Biochemist: The target is the PRC-barrel domain-containing protein, and the binder is a 90-residue minibinder.
Target sequence: MLFSVNDLFGFLAQAEDFKASIVDAFIDRKTMKIKHLAIDTGGMLSNHTVVVAADKIGKIDPDDRSVTLQLNKADLENLEVIEKVGLDDGLQLSDIPSLLLGPSSKDVAATFLEKNAPDGRLFSARSVSGSVACHGADKLGKVIGLLAGSADLTVSHLAVDTGVVLPETQRVLPINLVETVGDADTKTVLTIDAATLDASPQLENTTALDRHWADKVATYYGVF
Starting binder: MKRKKLSEAIRKMLKEFRIYLRTSQLSPAEMLRFRLEVYPDLYDRVIKRLEEYEKSEDPDEARAARILRKILEGASKEEIIKAIEEFLSE
No bench experiment stands behind any of this: the structures are computed, and so is every effect on binding. The first mutation is arginine 22 to lysine, in the binder's helix 1, where Arg22 rests against the target's Val165. If that were the only difference from the current lead, would predicted binding remain the same?

Structural biologist: Yes, it is predicted to stay about the same, so the starting design remains the lead. Lys22 has no steady contact with the target. The likely reading is that Arg22's contact at the edge contributes little, and the positive charge is kept either way.

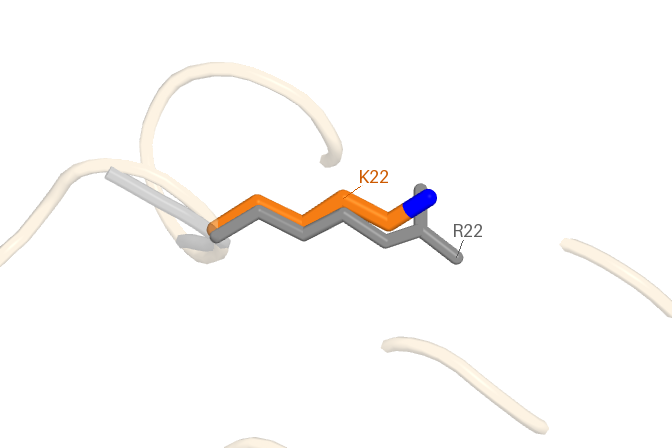
Arginine 22 to lysine, with the old binder laid onto the new pose, old side chain gray and new one orange; no target residue (blue elsewhere) is close enough to be drawn. The close-ups each come from a single predicted structure, whose polar contacts are dashed; a bond that most other predictions lack is treated as absent in the text.

Biochemist: Next is glutamine 25 to asparagine, in the loop after helix 1. Gln25 bonds to the target's Asp7 through its own backbone and lies against Thr206 and Thr207. Is the asparagine variant a poorer predicted binder than the current lead?

Structural biologist: No, it is predicted to be a better one, and it becomes the lead. Asn25 keeps the backbone hydrogen bond to Asp7 and adds one from its side chain. The shorter amide probably suits this spot beside an acidic residue.

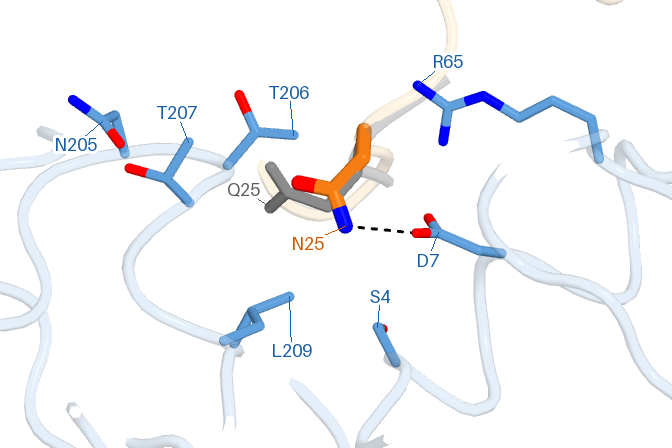
Glutamine 25 to asparagine, near the target's Asp7, Arg65, Thr206 and Thr207.

Biochemist: Now three mutations together: leucine 32 to isoleucine and valine 38 to phenylalanine, both in helix 2, and tyrosine 43 to leucine in helix 3. Leu32 only grazes the target's Leu100 and Leu101, Val38 sits on Lys19 and Ala20, and Tyr43 has no steady contact. Does the set compromise predicted binding?

Structural biologist: Yes, the model expects weaker binding, and the set is dropped. Ile32 and Leu43 both reach Leu100, and Phe38 covers Leu12 and Lys19. But Asn25 loses its side-chain bond to Asp7, which may outweigh those gains. Nothing here separates the three.

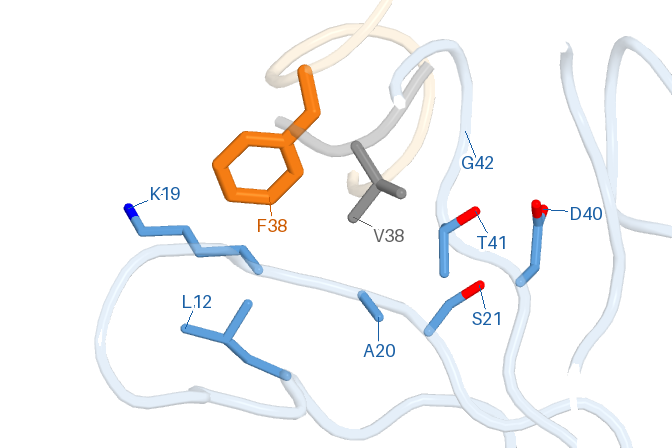
Valine 38 to phenylalanine, near the target's Leu12, Lys19, Ala20 and Ser21.

Biochemist: Arginine 35 to lysine, in helix 2, is on its own this round. Arg35 hydrogen-bonds to the target's Ser21 and packs against Leu100. Is it true that lysine would leave predicted binding unaffected?

Structural biologist: No, predicted binding drops sharply, and arginine stays. Lys35 still bonds to Ser21, with its packing moved to Leu99 and Gly102. The charge is unchanged too, so the contacts don't account for so large a loss.

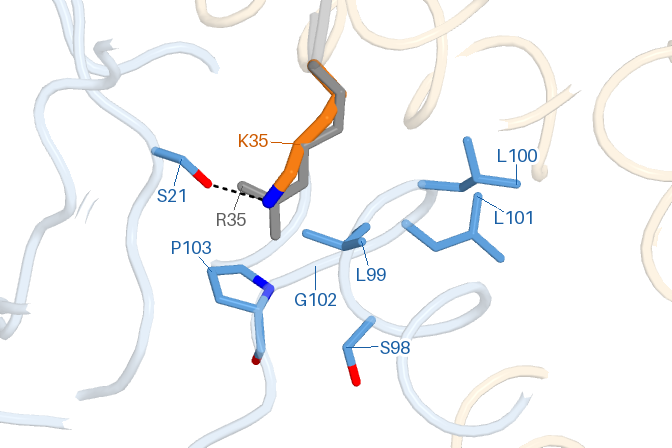
Arginine 35 to lysine, near the target's Ser21, Leu99, Leu100 and Gly102.

Biochemist: The same lysine returns with company: threonine 23 to asparagine, phenylalanine 34 to asparagine and arginine 35 to lysine. Thr23 touches the target's Ile144, Phe34 packs on Phe11, Leu12 and Arg65, and Arg35 is as before. If these three were the only differences from the current lead, would predicted binding remain the same?

Structural biologist: No, it is predicted to increase by a large margin, and all three are carried forward. Asn34's side chain hydrogen-bonds to the backbone of Gly10 and Arg65, and Lys35's to the backbone of Ser98, Leu99 and Gly102. Asn23 keeps its predecessor's contact. The new polar bonds probably help, but since lysine 35 alone did badly, its value seems to depend on its partners, and the round can't say which.

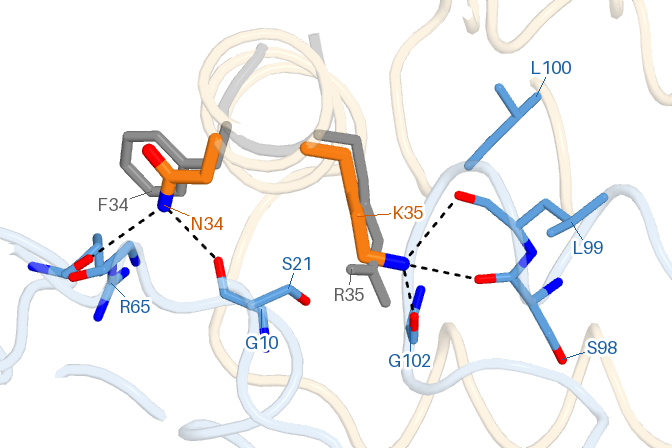
Arginine 35 to lysine and phenylalanine 34 to asparagine, near the target's Gly10, Arg65, Leu99 and Gly102.

Biochemist: From that lead, glutamate 30 to phenylalanine, leucine 32 to glutamine and glutamate 61 to aspartate. Glu30 forms a salt bridge with the target's Arg65, Leu32 packs on Leu100, and Glu61, in helix 4, just brushes Leu93. Is this variant a poorer predicted binder?

Structural biologist: No, it is predicted to be roughly equivalent, so the lead stands. Phe30 still covers Arg65 without the salt bridge, Gln32 hardly meets Leu100, and Asp61 meets nothing steadily. The binder shifts: Leu6, Ala9 and Ile10 gain contacts while Met13, Phe17 and Tyr20 lose some. Gains and losses may simply cancel.

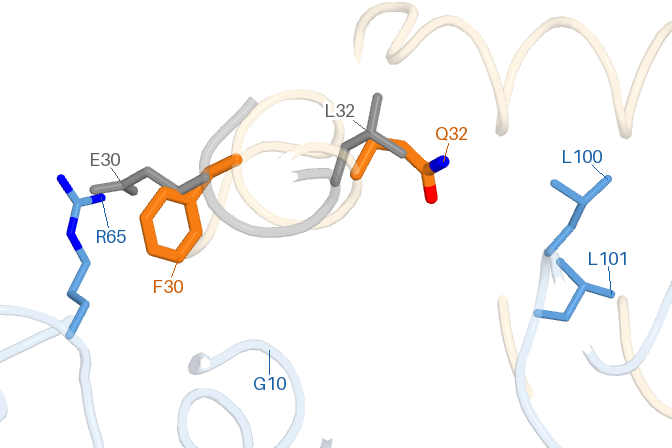
Glutamate 30 to phenylalanine and leucine 32 to glutamine, near the target's Gly10, Arg65, Leu100 and Leu101.

Biochemist: Valine 38 to glutamate is next, alone. Val38 packs on the target's Lys19, Ala20 and Ser21. Does glutamate compromise predicted binding relative to the current lead?

Structural biologist: Yes, severely, according to the model, and valine stays. One might expect Glu38 to pair with Lys19, but it makes no steady contact. The binder shifts, and Asn25 loses its contacts with Asp7. A charged side chain probably can't replace valine's nonpolar packing.

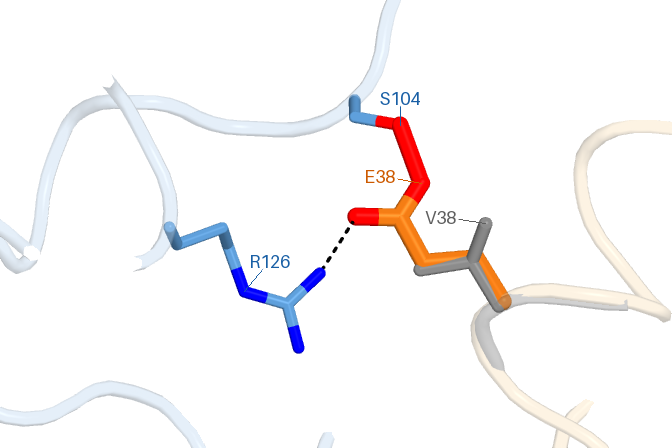
Valine 38 to glutamate, with the old binder laid onto the new pose; the target's Ser104 and Arg126 are drawn.

Biochemist: Now arginine 49 to tyrosine, in helix 3. Arg49's side chain bonds to the backbone of the target's Leu91 and packs on that residue. Is it true that tyrosine would leave predicted binding unaffected?

Structural biologist: Yes, essentially unaffected by prediction, and the lead keeps its arginine. Tyr49 bonds to the backbone of Leu91 and Leu93 and spreads over Gln92 and Ile96. Elsewhere, Asn25 loses its bond to Thr206 and Leu50 its packing on Ile96, which may offset the gain.

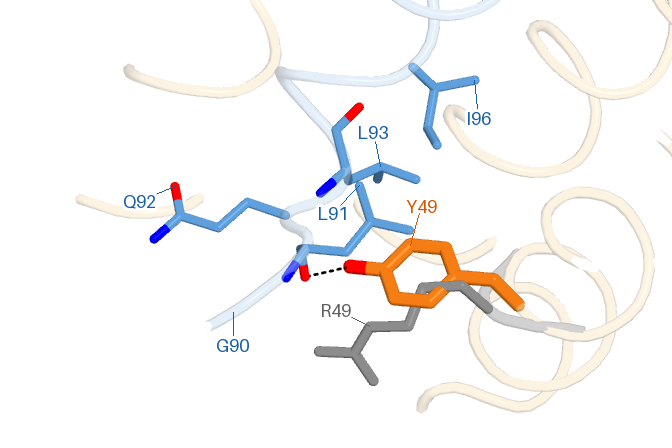
Arginine 49 to tyrosine, near the target's Leu91, Gln92, Leu93 and Ile96.

Biochemist: Three at once: arginine 22 to alanine, tyrosine 39 to isoleucine and leucine 68 to alanine. Arg22 makes only slight contact with the target's Glu168 and Gln170. Tyr39 hydrogen-bonds to Asp40 and packs on Ser21, Gly42 and Gly43. Leu68, in helix 4, covers Leu93, Ile96 and Pro97. If these were the only differences, would predicted binding remain the same?

Structural biologist: No, it is predicted to fall a long way, and none is kept. Ile39 loses all steady contact, Ala68 keeps only Ile96, and the binder shifts. Isoleucine's side chain can't hydrogen-bond and alanine is small, so both losses are plausible causes, but the round doesn't separate them.

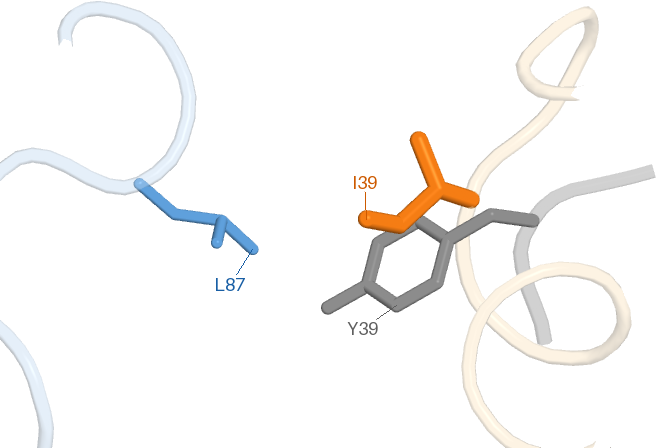
Tyrosine 39 to isoleucine, with the old binder laid onto the new pose; the target's Leu87 is drawn.

Biochemist: Asparagine 25 to tyrosine, methionine 31 to leucine and asparagine 34 to phenylalanine. Asn25 bonds to the target's Asp7, Arg65 and Thr206, Met31 packs on Leu101, and Asn34 holds the backbone of Gly10 and Arg65. Is this a poorer predicted binder than the current lead?

Structural biologist: Yes, a far poorer one by prediction, and the lead is unchanged. Tyr25 keeps its backbone bond to Asp7 but turns its packing to Ser4 and Leu209. Leu31 still covers Leu101. Phe34 packs on Gly10, Leu12 and Arg65 but can't make asparagine's side-chain bonds, a likely part of the cost.

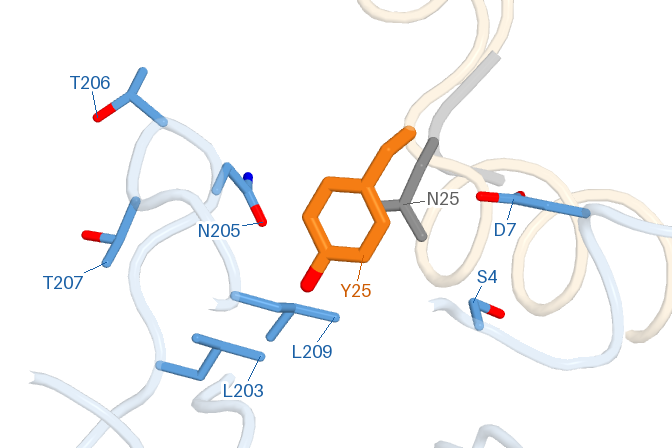
Asparagine 25 to tyrosine, near the target's Ser4, Asp7, Thr206 and Leu209.

Biochemist: Back to one position: lysine 35 to phenylalanine. Lys35 bonds to the backbone of the target's Ser98, Leu99 and Gly102 and packs on Leu100. Does phenylalanine compromise predicted binding?

Structural biologist: Yes, the model has it binding less well, so lysine stays. Phe35 packs on Leu99 and Leu100, but an aromatic hydrocarbon ring can't replace the three hydrogen bonds, which probably explains the loss.

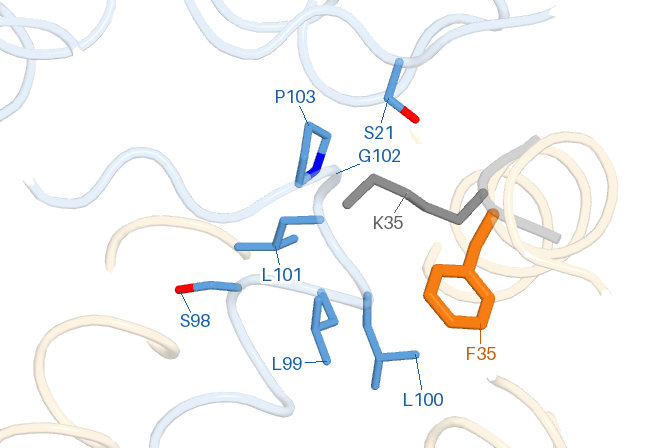
Lysine 35 to phenylalanine, near the target's Ser98, Leu99, Leu100 and Gly102.

Biochemist: Asparagine 25 to alanine, asparagine 34 to glutamine and glutamate 37 to methionine. The two asparagines have the bonds already described, and Glu37 forms a salt bridge with the target's Lys19 while packing on Leu12. Is it true that this set would leave predicted binding unaffected?

Structural biologist: No, predicted binding drops heavily, and the set is rejected. Ala25 and Met37 have no steady contact, and Gln34 only skims Phe9 and Gly10. Neighboring Leu26 also loses its packing on Asp7, Gly10 and Phe11. Losing polar and charged partners likely hurts, though the shares are unknown.

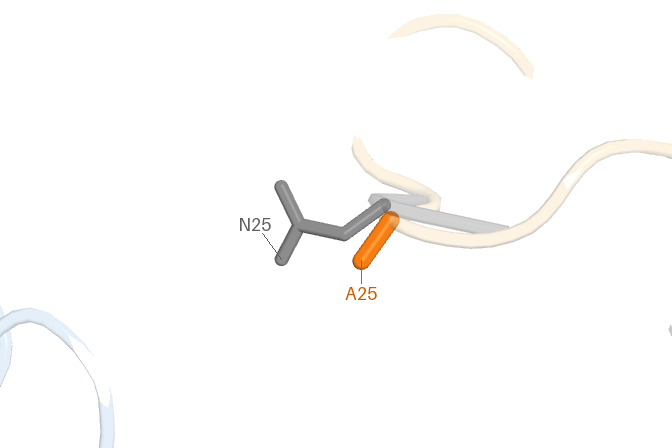
Asparagine 25 to alanine, with the old binder laid onto the new pose; no target residue is close enough to be drawn.

Biochemist: Phenylalanine 17 to valine, arginine 49 to phenylalanine and isoleucine 71 to tyrosine. Phe17 packs on the target's Pro97 and Leu101, Arg49 bonds to the backbone of Leu91, and Ile71 covers Leu100 and Leu101. If these were the only differences, would predicted binding remain the same?

Structural biologist: No, it is predicted to decrease, and the lead holds. Val17 keeps both contacts, and Tyr71 even adds a bond to the backbone of Leu100. Phe49 packs widely, from Leu91 to Ile96, but has no hydrogen bond, which may matter. Pro28 and Met31 also lose Leu101, so the blame can't be assigned.

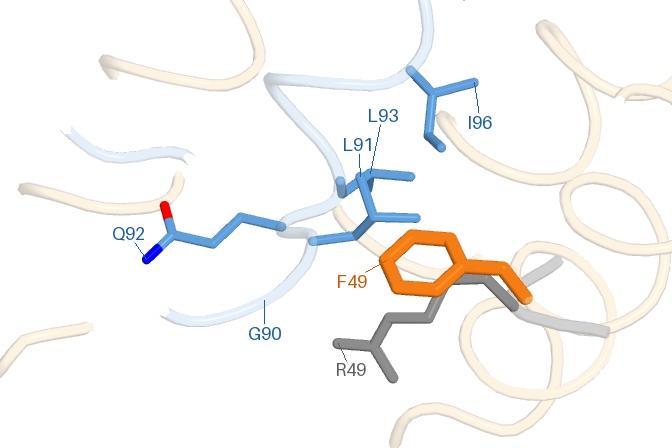
Arginine 49 to phenylalanine, near the target's Leu91, Gln92, Leu93 and Ile96.

Biochemist: Lysine 35 again, this time to methionine, which is flexible but uncharged. The lysine's three backbone bonds and its packing on the target's Leu100 are at stake. Is methionine a poorer predicted binder?

Structural biologist: Yes, a poorer one by prediction, and lysine remains. Met35 packs on Gly10, Ser21, Gly102 and Pro103, but it makes none of lysine's hydrogen bonds. As with phenylalanine, that is the probable cost.

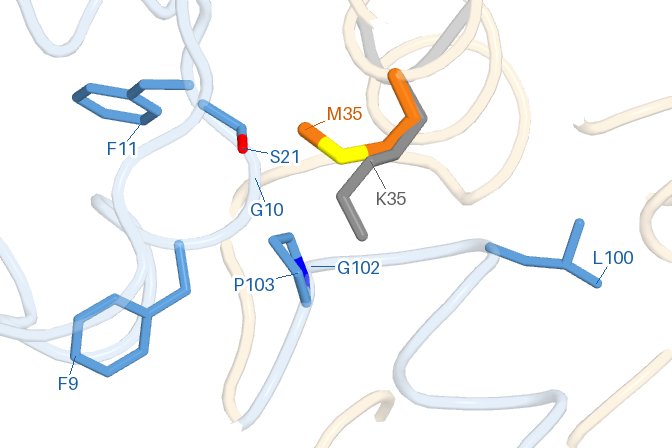
Lysine 35 to methionine, near the target's Gly10, Ser21, Gly102 and Pro103.

Biochemist: Methionine 13 to alanine, glutamate 37 to arginine and valine 46 to arginine. Met13 packs on the target's Ser94 and Pro97, Glu37 pairs with Lys19, and Val46, in helix 3, sits on Ile96 and Leu100. Does this set compromise predicted binding?

Structural biologist: Yes, very strongly in the model, and nothing is carried forward. The binder adopts a different pose. Arg46 finds a salt bridge with Asp40, but Ala13 has only faint contacts and Arg37 no steady one. Arginine 37 would put positive charge near Lys19, a plausible problem, though the three can't be told apart.

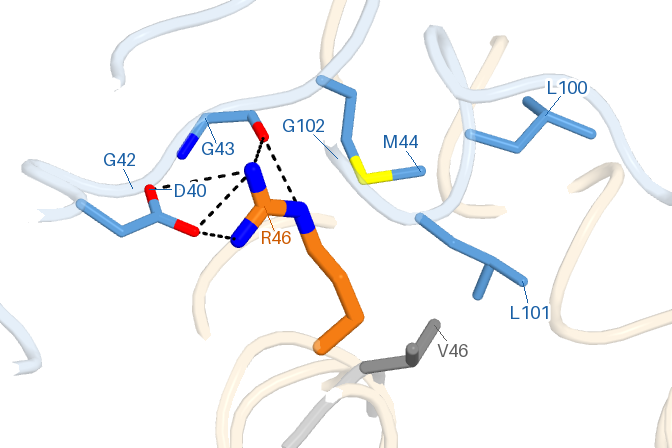
Valine 46 to arginine, with the old binder laid onto the new pose, near the target's Asp40, Gly43, Leu100 and Leu101.

Biochemist: Leucine 50 to tyrosine, in helix 3, where Leu50 packs on the target's Ile96. Is it true that tyrosine would leave predicted binding unaffected?

Structural biologist: No, predicted binding drops, and leucine stays. Tyr50 has only a marginal contact with Leu93. The larger, more polar side chain probably fits this nonpolar spot less well. Asn25 also loses its bond to Thr206.

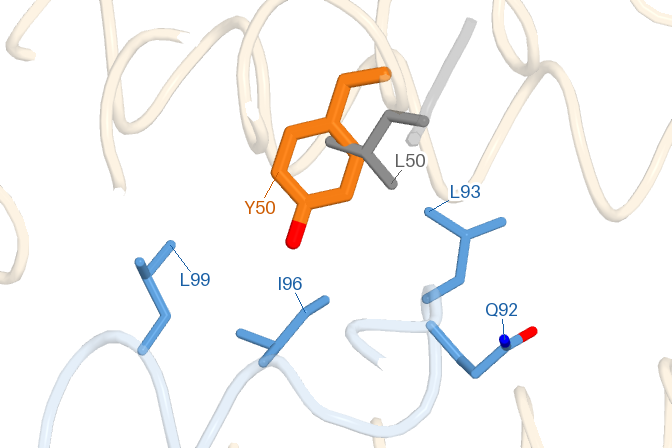
Leucine 50 to tyrosine, near the target's Gln92, Leu93, Ile96 and Leu99.

Biochemist: Which design finishes as the best, then?

Structural biologist: The one with asparagine 23, asparagine 25, asparagine 34 and lysine 35, predicted to bind far better than the start.
Final binder: MKRKKLSEAIRKMLKEFRIYLRNSNLSPAEMLRNKLEVYPDLYDRVIKRLEEYEKSEDPDEARAARILRKILEGASKEEIIKAIEEFLSE

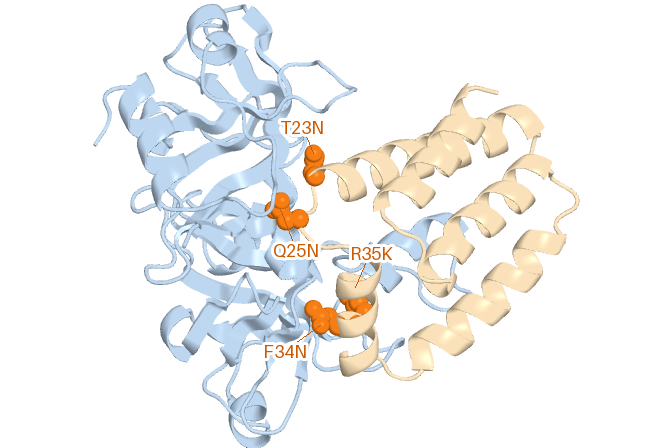
The whole final complex, target pale blue and binder pale orange, with the side chains that differ from the start as orange spheres.

Biochemist: What does this target want from a binder?

Structural biologist: The predictions favor a nonpolar core with polar side chains placed around it. Binder residues 13, 17, 46, 50, 68, 71 and 72 cover the target's patch from Leu93 to Leu101, and nonpolar side chains suit it. Tyrosine at 50 is predicted to cost binding by itself. Position 38 needs something small and nonpolar: glutamate alone is predicted to be very harmful, and phenylalanine appears only in a losing set.

Around that core, position 25 favors asparagine over glutamine, beside Asp7. Position 34 favors asparagine, which reaches the backbone of Gly10 and Arg65, though its evidence comes only from combinations. Position 35 favors lysine over phenylalanine or methionine in the final design, yet lysine did badly in the earlier background, so test it together with its neighbors. Keeping Glu37 opposite Lys19 and Tyr39 opposite Asp40 looks prudent, since changes there appear only in losing sets.

Positions 22 and 49 are more forgiving: lysine and tyrosine, respectively, are predicted to be neutral there. What to avoid is charge on the nonpolar patch, and greasy replacements that add packing but give up hydrogen bonds to the target's backbone.